# A nanobody against a Bacillaceae PilZ domain protein

## The starting interface

The target was a PilZ domain-containing protein from Bacillaceae, and the binder a 123-residue nanobody (VHH), numbered sequentially rather than by an antibody scheme.

Target sequence: MYYKRNESYRFVFHQPVAGKLTRSETYSKVTTDVEVLDVSNQGAKLFCPNTVNLKKHTNIFLSFRLNTALFQAAGVIVWIKKYPRSCELGVHLNTDEEYKESMTRELKQIAKKATKNK

Starting nanobody: QVQLQESGGGLVQAGDSLRLSCAASGRVTSGSVLGWFRQAPGKEREFVAASGINTSYADSVKGRFTISRNNAKNTVYLQMNSLKPEDTAVYYCVAFVPDDSSGSPNGGLEEYWGQGTQVTVSS

Co-folded model of the target and the binder:
């Protein structure tokens, strides 16, 4: 395994992974399309291509796909970096052991494909 | 297309139990995410529980609510025990399913929402 159980390391994707970020909102449209730039056992870095109305400490729900596996977790925005027409978000995710084990399995497959195809 | 059909809401007393159901049709498979959000009057819609390859709960419901799933029927359940007045809300079923129409190898997701079912917990 390329990272420890209590990871400070992140897996950075060569191609960003499509995801859905759901915020606590009063609007009928509560879900925003995002790109997952990196992941760890308890966190993710996200790119939001067309929203600037996100705030630090907002509760969120994230869902995304690695290979054929759909992941989901509740969490909170811990930092925001704003750009003129987009933002990056750091989120802390409340994950269980099944999330962590499945994440490790899927990331190993992604890493194997990159090594084997060189 | 996905259709979500919720049932099981109602009026109960504090301390009671209630079981919500959500039948999903269409492209929902055992690998899809099925879950529940809720919205109280004048409040933001919030996450409650979700089931997929992993299971998640909001902190406010852990130990009281249990999400479960019958994959043969494409139905997700929310068993709500020890209900409190602050659990009063419209409960919405949600599904996230793979979106393979883009042709992308990492594909996106589509989300679908139910109409909601009212749960009222009186003190």
């Amino acid at each position: 395994m390329y990272y420890k159980r209590n990871e400070s390391y992140r897996f950075v994707f060569h191609q960003p992974v499509a995801g859905k970020l759901t915020r606590s909102e009063t609007y009928s449209k509560v879900t925003t399309d995002v790109e997952v730039l990196d992941v760890s056992n308890q966190g993710a870095k996200l790119f939001c291509p067309n929203t600037v109305n996100l705030k630090k400490h907002t509760n969120i729900f994230l869902s995304f796909r690695l290979n054929t596996a759909l992941f989901q977790a509740a969490g909170v925005i811990v930092w925001i970096k704003k750009y003129p027409r987009s933002c990056e978000l750091g989120v802390h995710l409340n994950t269980d052991e099944e999330y962590k084990e499945s994440m490790t399995r899927e990331l190993k497959q992604i890493a194997k494909k990159a090594t084997k195809n060189k | 297309q996905v259709q979500l059909q919720e049932s099981g809401g109602g009026l109960v007393q504090a301390g009671d139990s209630l079981r919500l159901s959500c039948a999903a049709s269409g492209r929902v498979t055992s690998g899809s995410v099925l879950g529940w959000f809720r919205q109280a009057p004048g409040k933001e819609r919030e996450f409650v529980a979700a089931s997929g390859i992993n299971t998640s709960y909001a902190d406010s419901v852990k130990g009281r609510f249990t999400i479960s799933r019958n994959n043969a029927k494409n139905t997700v359940y929310l068993q709500m025990n020890s209900l409190k007045p602050e659990d009063t809300a419209v409960y919405y079923c949600v599904a996230f399913v793979p979106d393979d129409s883009s042709g992308s190898p990492n594909g996106g997701l589509e989300e679908y929402w139910g109409q909601g079912t009212q749960v009222t917990v009186s003190s």

Nothing was measured: all structures and outcomes here are computed predictions.

The nanobody lay across the target's strands. Its framework residues Phe37 and Phe47, with Ala50 and Phe96, gathered around target Phe61. CDR2 hydrogen-bonded to target Gln72 and reached helix residues Glu98 and Tyr99. CDR3 covered target Lys20 and Leu70, while its Asp100 formed a salt bridge with target Arg65.

A script made each candidate from the current lead, initially the starting design. Mutated residues always belong to the binder.

## Loops around target Arg65 and Leu70

The first candidate carried Ser51Arg + Asp100Glu + Asn106Pro + Gly107Phe. Asp100 held the salt bridge, while Ser51 grazed target Gln72, and Asn106 and Gly107 grazed Arg65. In a word, the prediction was worse. Pro106 gained a backbone hydrogen bond to Arg65, but Glu100 found no steady partner. Losing the salt bridge may have mattered, though the mutations could not be separated.

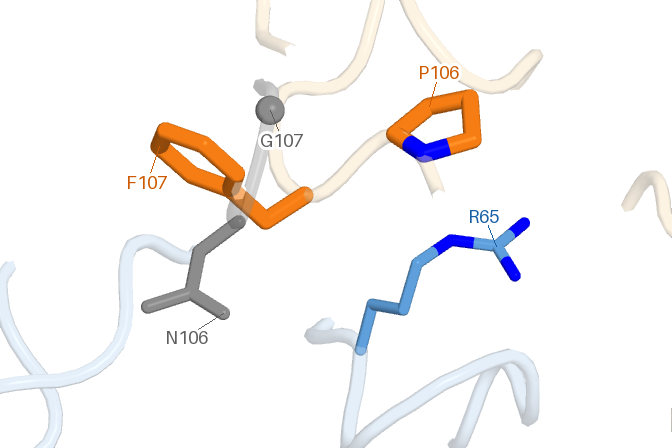
Asn106Pro + Gly107Phe near target Arg65, the old binder overlaid on the new pose, with old side chains gray, new ones orange and target residues blue. Throughout, dashed lines are the polar contacts of just the one model drawn; the description keeps to bonds found in a majority of the models.

Ser32Tyr enlarged a CDR1 residue that only brushed target Leu70. It rendered the modelled binder far less sticky. No reliable pose emerged, perhaps because there was no room for a ring.

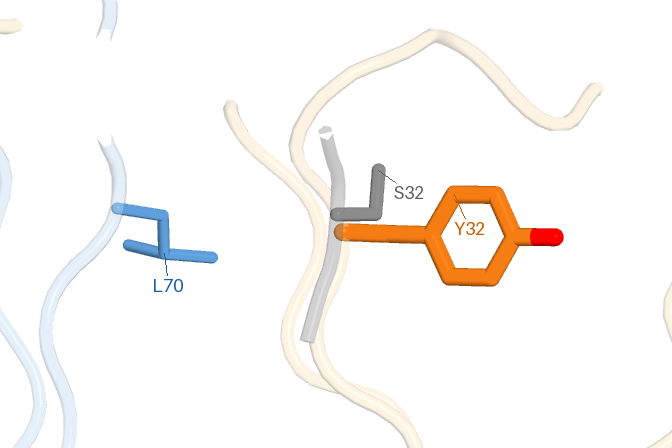
Ser32Tyr beside target Leu70.

Next came Gly31Asn + Ile53Leu + Phe96Ile + Leu109Glu. Gly31 skimmed target Leu70 and Ile53 rested on Ala69; Phe96 contacted Lys20, Phe61 and Ser63, and Leu109 lay against Lys20, Ser63, Phe64 and Leu70. In predicted binding, this was a long step backward, with no dependable placement. Removing an aromatic ring and putting a charge into a largely nonpolar patch were both plausible causes.

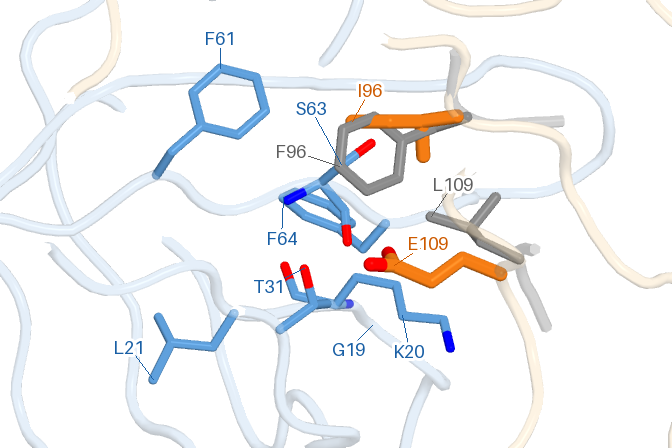
Leu109Glu + Phe96Ile on the earlier pose, near target Lys20, Phe61, Ser63 and Phe64.

Gly31Arg put a long, charged side chain where glycine had skimmed target Leu70. It was predicted to make a better binder and became the current lead. Arg31 only brushed target Thr68 and Leu70, while Leu109 picked up Gly19 and Thr55 lost its bond to Asp96. These small shifts did not clearly explain the gain.

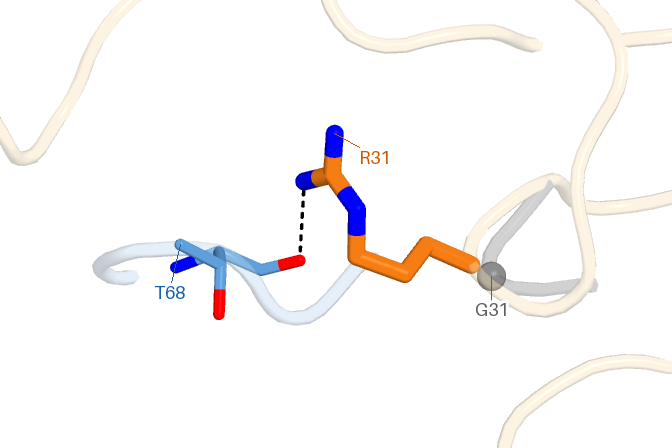
Gly31Arg beside target Thr68.

Asn106Tyr replaced a residue that now leaned on target Val17 and hydrogen-bonded to the backbone of Asn67. The computed verdict was much worse. The complex could not be placed with confidence; tyrosine was probably too long to reproduce the amide's bond.

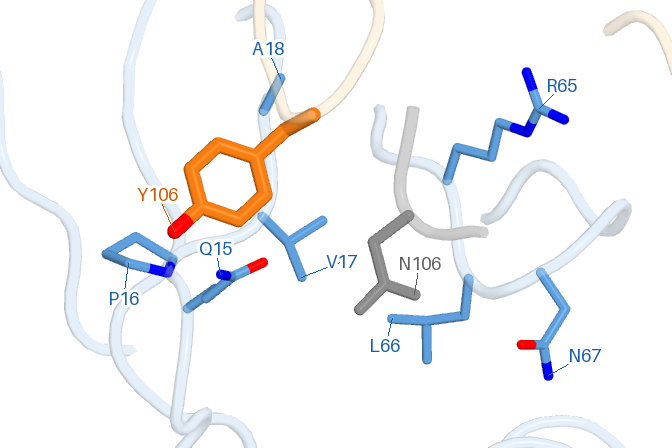
Asn106Tyr on the earlier pose, near target Val17, Arg65 and Asn67.

## CDR2 between target Gln72 and the helix

Asn54Tyr changed a residue that hydrogen-bonded to target Gln72 and contacted Asp96 and Tyr99. The modelled binder became far less sticky. No trustworthy pose was found, suggesting that the loop, with its neighbours as they stood, did not accommodate the ring.

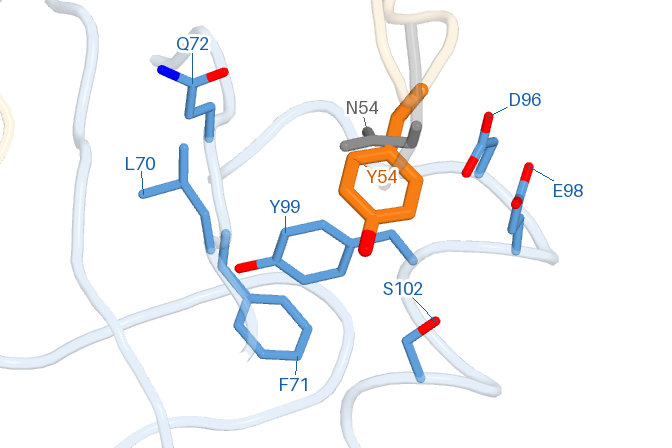
Asn54Tyr among target Gln72, Asp96, Glu98 and Tyr99.

Ile53Asn made polar a side chain that sat against target Ala69, Phe71 and Ser102. For predicted binding, it was a large step back from the current lead. Asn53 hydrogen-bonded to Ser102 and, backbone to backbone, to Leu70. In this setting, those bonds apparently did not repay the lost nonpolar packing.

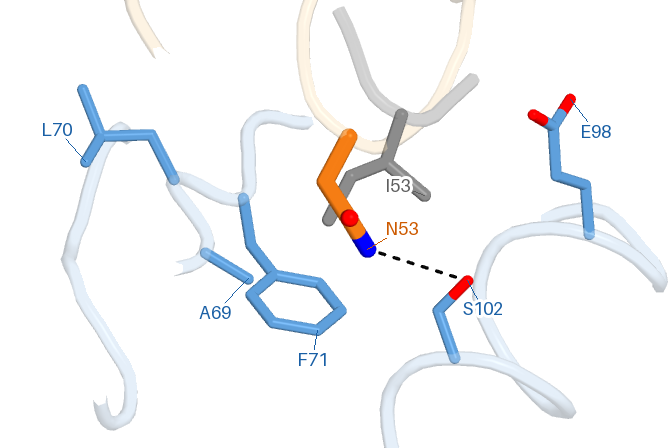
Ile53Asn near target Ala69, Leu70, Phe71 and Ser102.

Ala50Arg + Ile53Thr + Ser56Arg + Asp99Glu followed. Ala50 touched target Phe61, Ile53 lay by Ala69 and Phe71, Ser56 bonded to Gln72, and Asp99 grazed Arg65. The result was predicted to be a much poorer binder, with no settled pose. Arginines in place of small interface residues may have crowded the surface.

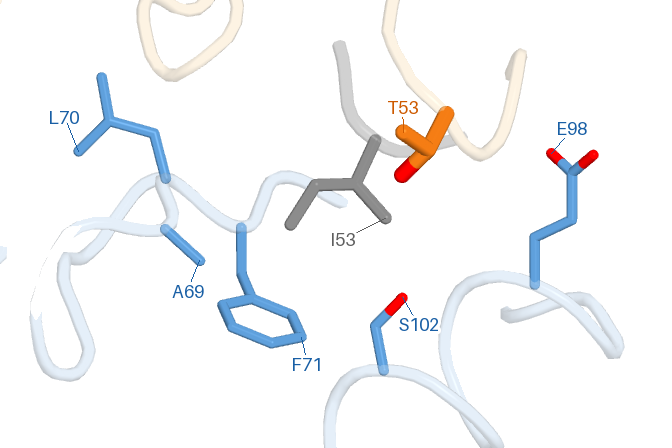
Ile53Thr on the earlier pose, near target Ala69, Phe71 and Ser102.

In Val33Pro + Asn54Leu + Thr55Lys + Val97Leu, Val33 had contacted target Leu70 and Gln72, and Asn54 had bonded to Gln72; Thr55 and Val97 were marginal to the interface. Summed up, the prediction was far worse, and the docking was uncertain. Leucine cannot make side-chain hydrogen bonds and proline restricts the backbone, so either could have disturbed the fit around Gln72.

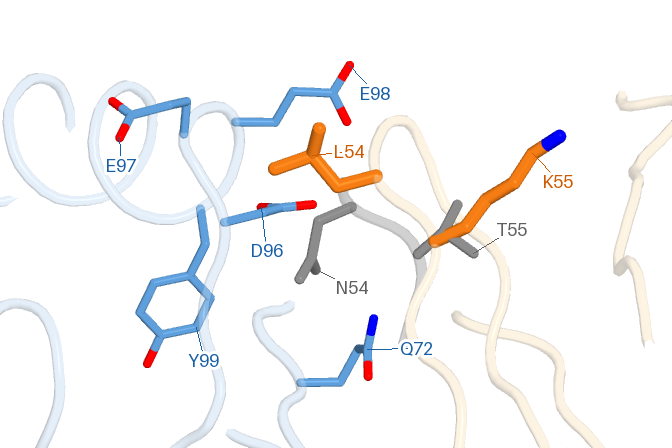
Asn54Leu + Thr55Lys on the earlier pose, near target Gln72, Asp96 and Tyr99.

Asn54His + Ser56His + Leu109Lys + Glu111His altered residues that bonded to target Gln72 (Asn54 and Ser56), covered Lys20 and Leu70 (Leu109), and bonded to Thr31 (Glu111). It left the modelled binder much less sticky and without a credible pose. Placing a lysine beside target Lys20 was one possible cause among several.

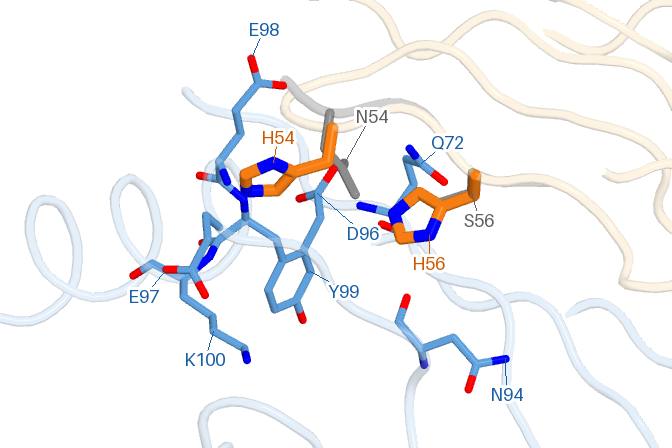
Asn54His + Ser56His on the earlier pose, near target Gln72, Asp96 and Tyr99.

## The surface from target Phe61 to Phe71

Pro98Leu changed a CDR3 residue resting on target Arg65 and Leu70. In predicted binding it was an improvement, and it joined Arg31 in the current lead. Leu98 kept those contacts and reached Thr68, while binder Gln39 gained a bond to the backbone of target Thr26. The longer nonpolar side chain probably covered the patch more fully.

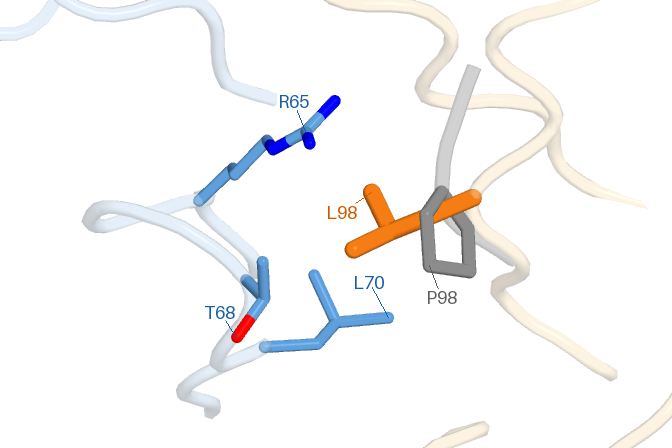
Pro98Leu against target Arg65, Thr68 and Leu70.

Ile53Glu put a charge where isoleucine contacted target Ala69 and Phe71. Against the current lead, it was predicted to bind much more poorly, and no convincing pose appeared. A carboxylate likely suited these nonpolar neighbours badly, especially with target Glu98 nearby.

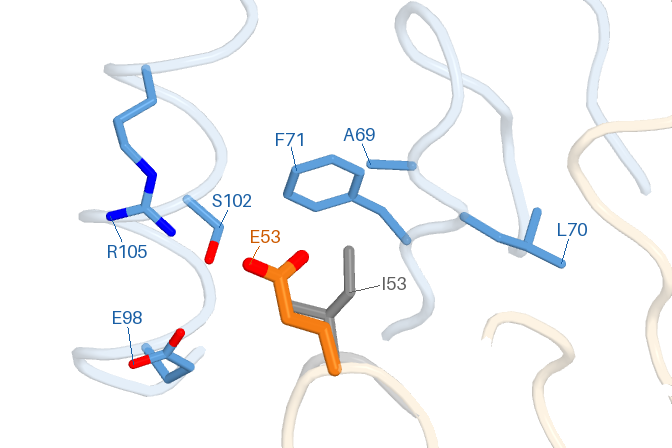
Ile53Glu on the earlier pose, near target Ala69, Phe71, Glu98 and Arg105.

Ala50Pro replaced the small residue touching target Phe61. The prediction, in short, was far worse. The nanobody adopted a different pose, with Pro50 against target Val76. Proline lacks a backbone NH and may have distorted the start of CDR2.

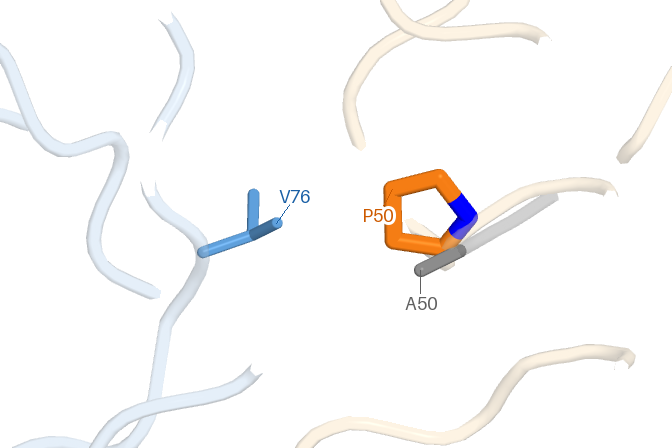
Ala50Pro beside target Val76, with the old binder overlaid on the new pose.

Asp100Glu, this time alone, lengthened the acid paired with target Arg65. The modelled binder came out less sticky. Glu100 again had no steady contact, and framework bonds to target Glu25 and Thr26 also disappeared. Since the charge was unchanged, the salt bridge seemed to depend on aspartate's shorter reach.

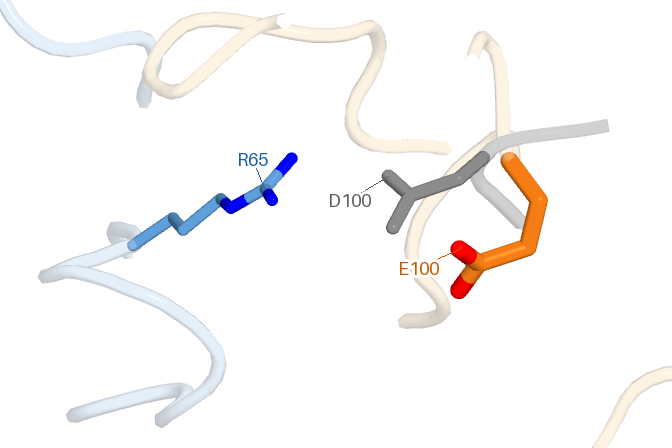
Asp100Glu beside target Arg65.

## The flanks at target Gln72 and Lys20

Ile53Asn + Asn54Tyr + Ser56Asn + Glu111Asp combined earlier mutations with new ones. Ile53 had contacted target Ala69 and Phe71; Asn54 had bonded to Gln72 and touched Glu98 and Tyr99; Ser56 had also bonded to Gln72, and Glu111 had rested on Thr31. Predicted binding improved, and all four mutations entered the current lead.

Tyr54 lay against target Phe71, Gln72, Glu98 and Tyr99 while retaining hydrogen bonds to Gln72. Asn53 bonded to the Leu70 backbone, and Asn56 to Gln72. Asp111 formed a salt bridge with Lys20 and a hydrogen bond to Thr31, and binder Asn106 gained bonds to Gly19 and Asp33.

Ile53Asn and Asn54Tyr had each fared far worse alone, on an earlier lead. Possibly the tyrosine took over the packing on Phe71 once isoleucine was out of the way. However, Asn56, Asp111 and the Leu98 background also differed, so no single mutation could be credited.

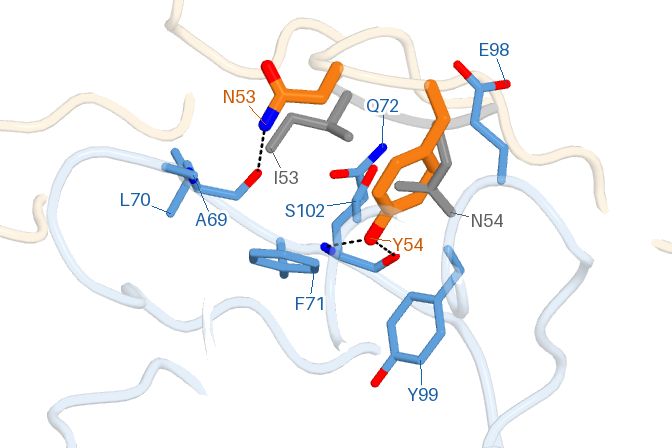
Asn54Tyr + Ile53Asn among target Leu70, Phe71, Gln72, Glu98 and Tyr99.

Tyr54His + Phe96Ile + Leu98Pro + Leu109Pro altered the residues covering target Phe71 and Tyr99 (Tyr54), Phe61 (Phe96), Arg65 and Leu70 (Leu98), and Lys20 and Leu70 (Leu109). It was predicted to give a far poorer binder, with no assured placement. Shrinking several packing side chains together probably removed too much contact surface.

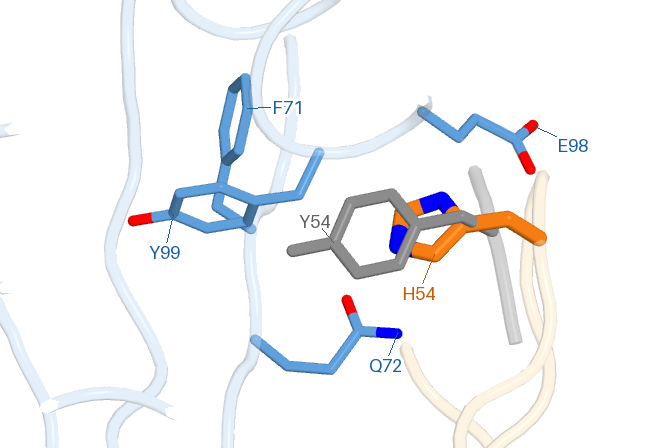
Tyr54His on the earlier pose, near target Phe71, Gln72, Glu98 and Tyr99.

## The whole interface

The best design carried Gly31Arg + Ile53Asn + Asn54Tyr + Ser56Asn + Pro98Leu + Glu111Asp. Its predicted binding was far better than the starting design's, and its interface was modelled with confidence.

Final nanobody: QVQLQESGGGLVQAGDSLRLSCAASGRVTSRSVLGWFRQAPGKEREFVAASGNYTNYADSVKGRFTISRNNAKNTVYLQMNSLKPEDTAVYYCVAFVLDDSSGSPNGGLEDYWGQGTQVTVSS

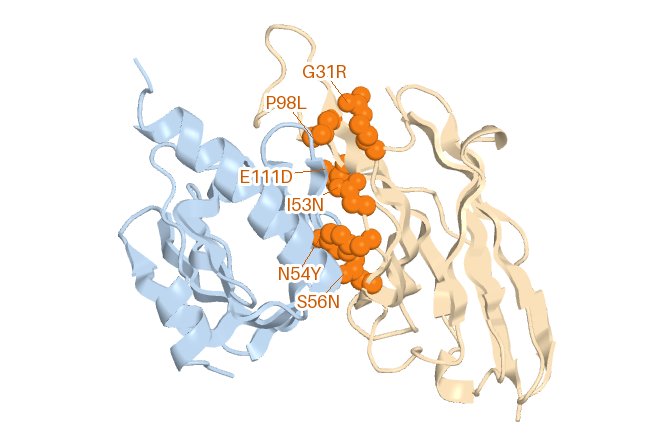
The final complex, with the target pale blue, the binder pale orange and side chains that differ from the start as orange spheres.

The predictions favored a nonpolar centre: binder Phe37, Phe47, Ala50 and Phe96 around target Phe61, and Val33, Leu98 and Leu109 on target Leu70. Of these, only Ala50 and Leu98 were assessed through single mutations. At the edges, the preferred design paired short acids with basic target residues, Asp100 with Arg65 and Asp111 with Lys20. It also kept Asn106 for hydrogen bonding and Arg31 at the rim, although the arginine's benefit remained unexplained.

Around target Gln72, the predictions favored hydrogen-bonding partners and a tyrosine at binder position 54 reaching Phe71 and the helix, but only in the combination with Asn53, Asn56 and Asp111. They disfavored tyrosine at binder positions 32 and 106, proline at 50, glutamate at 53 or 100, and either Ile53Asn or Asn54Tyr alone. Charge or proline at 109 appeared only in combinations predicted to be far worse, so leucine remained the safer choice there.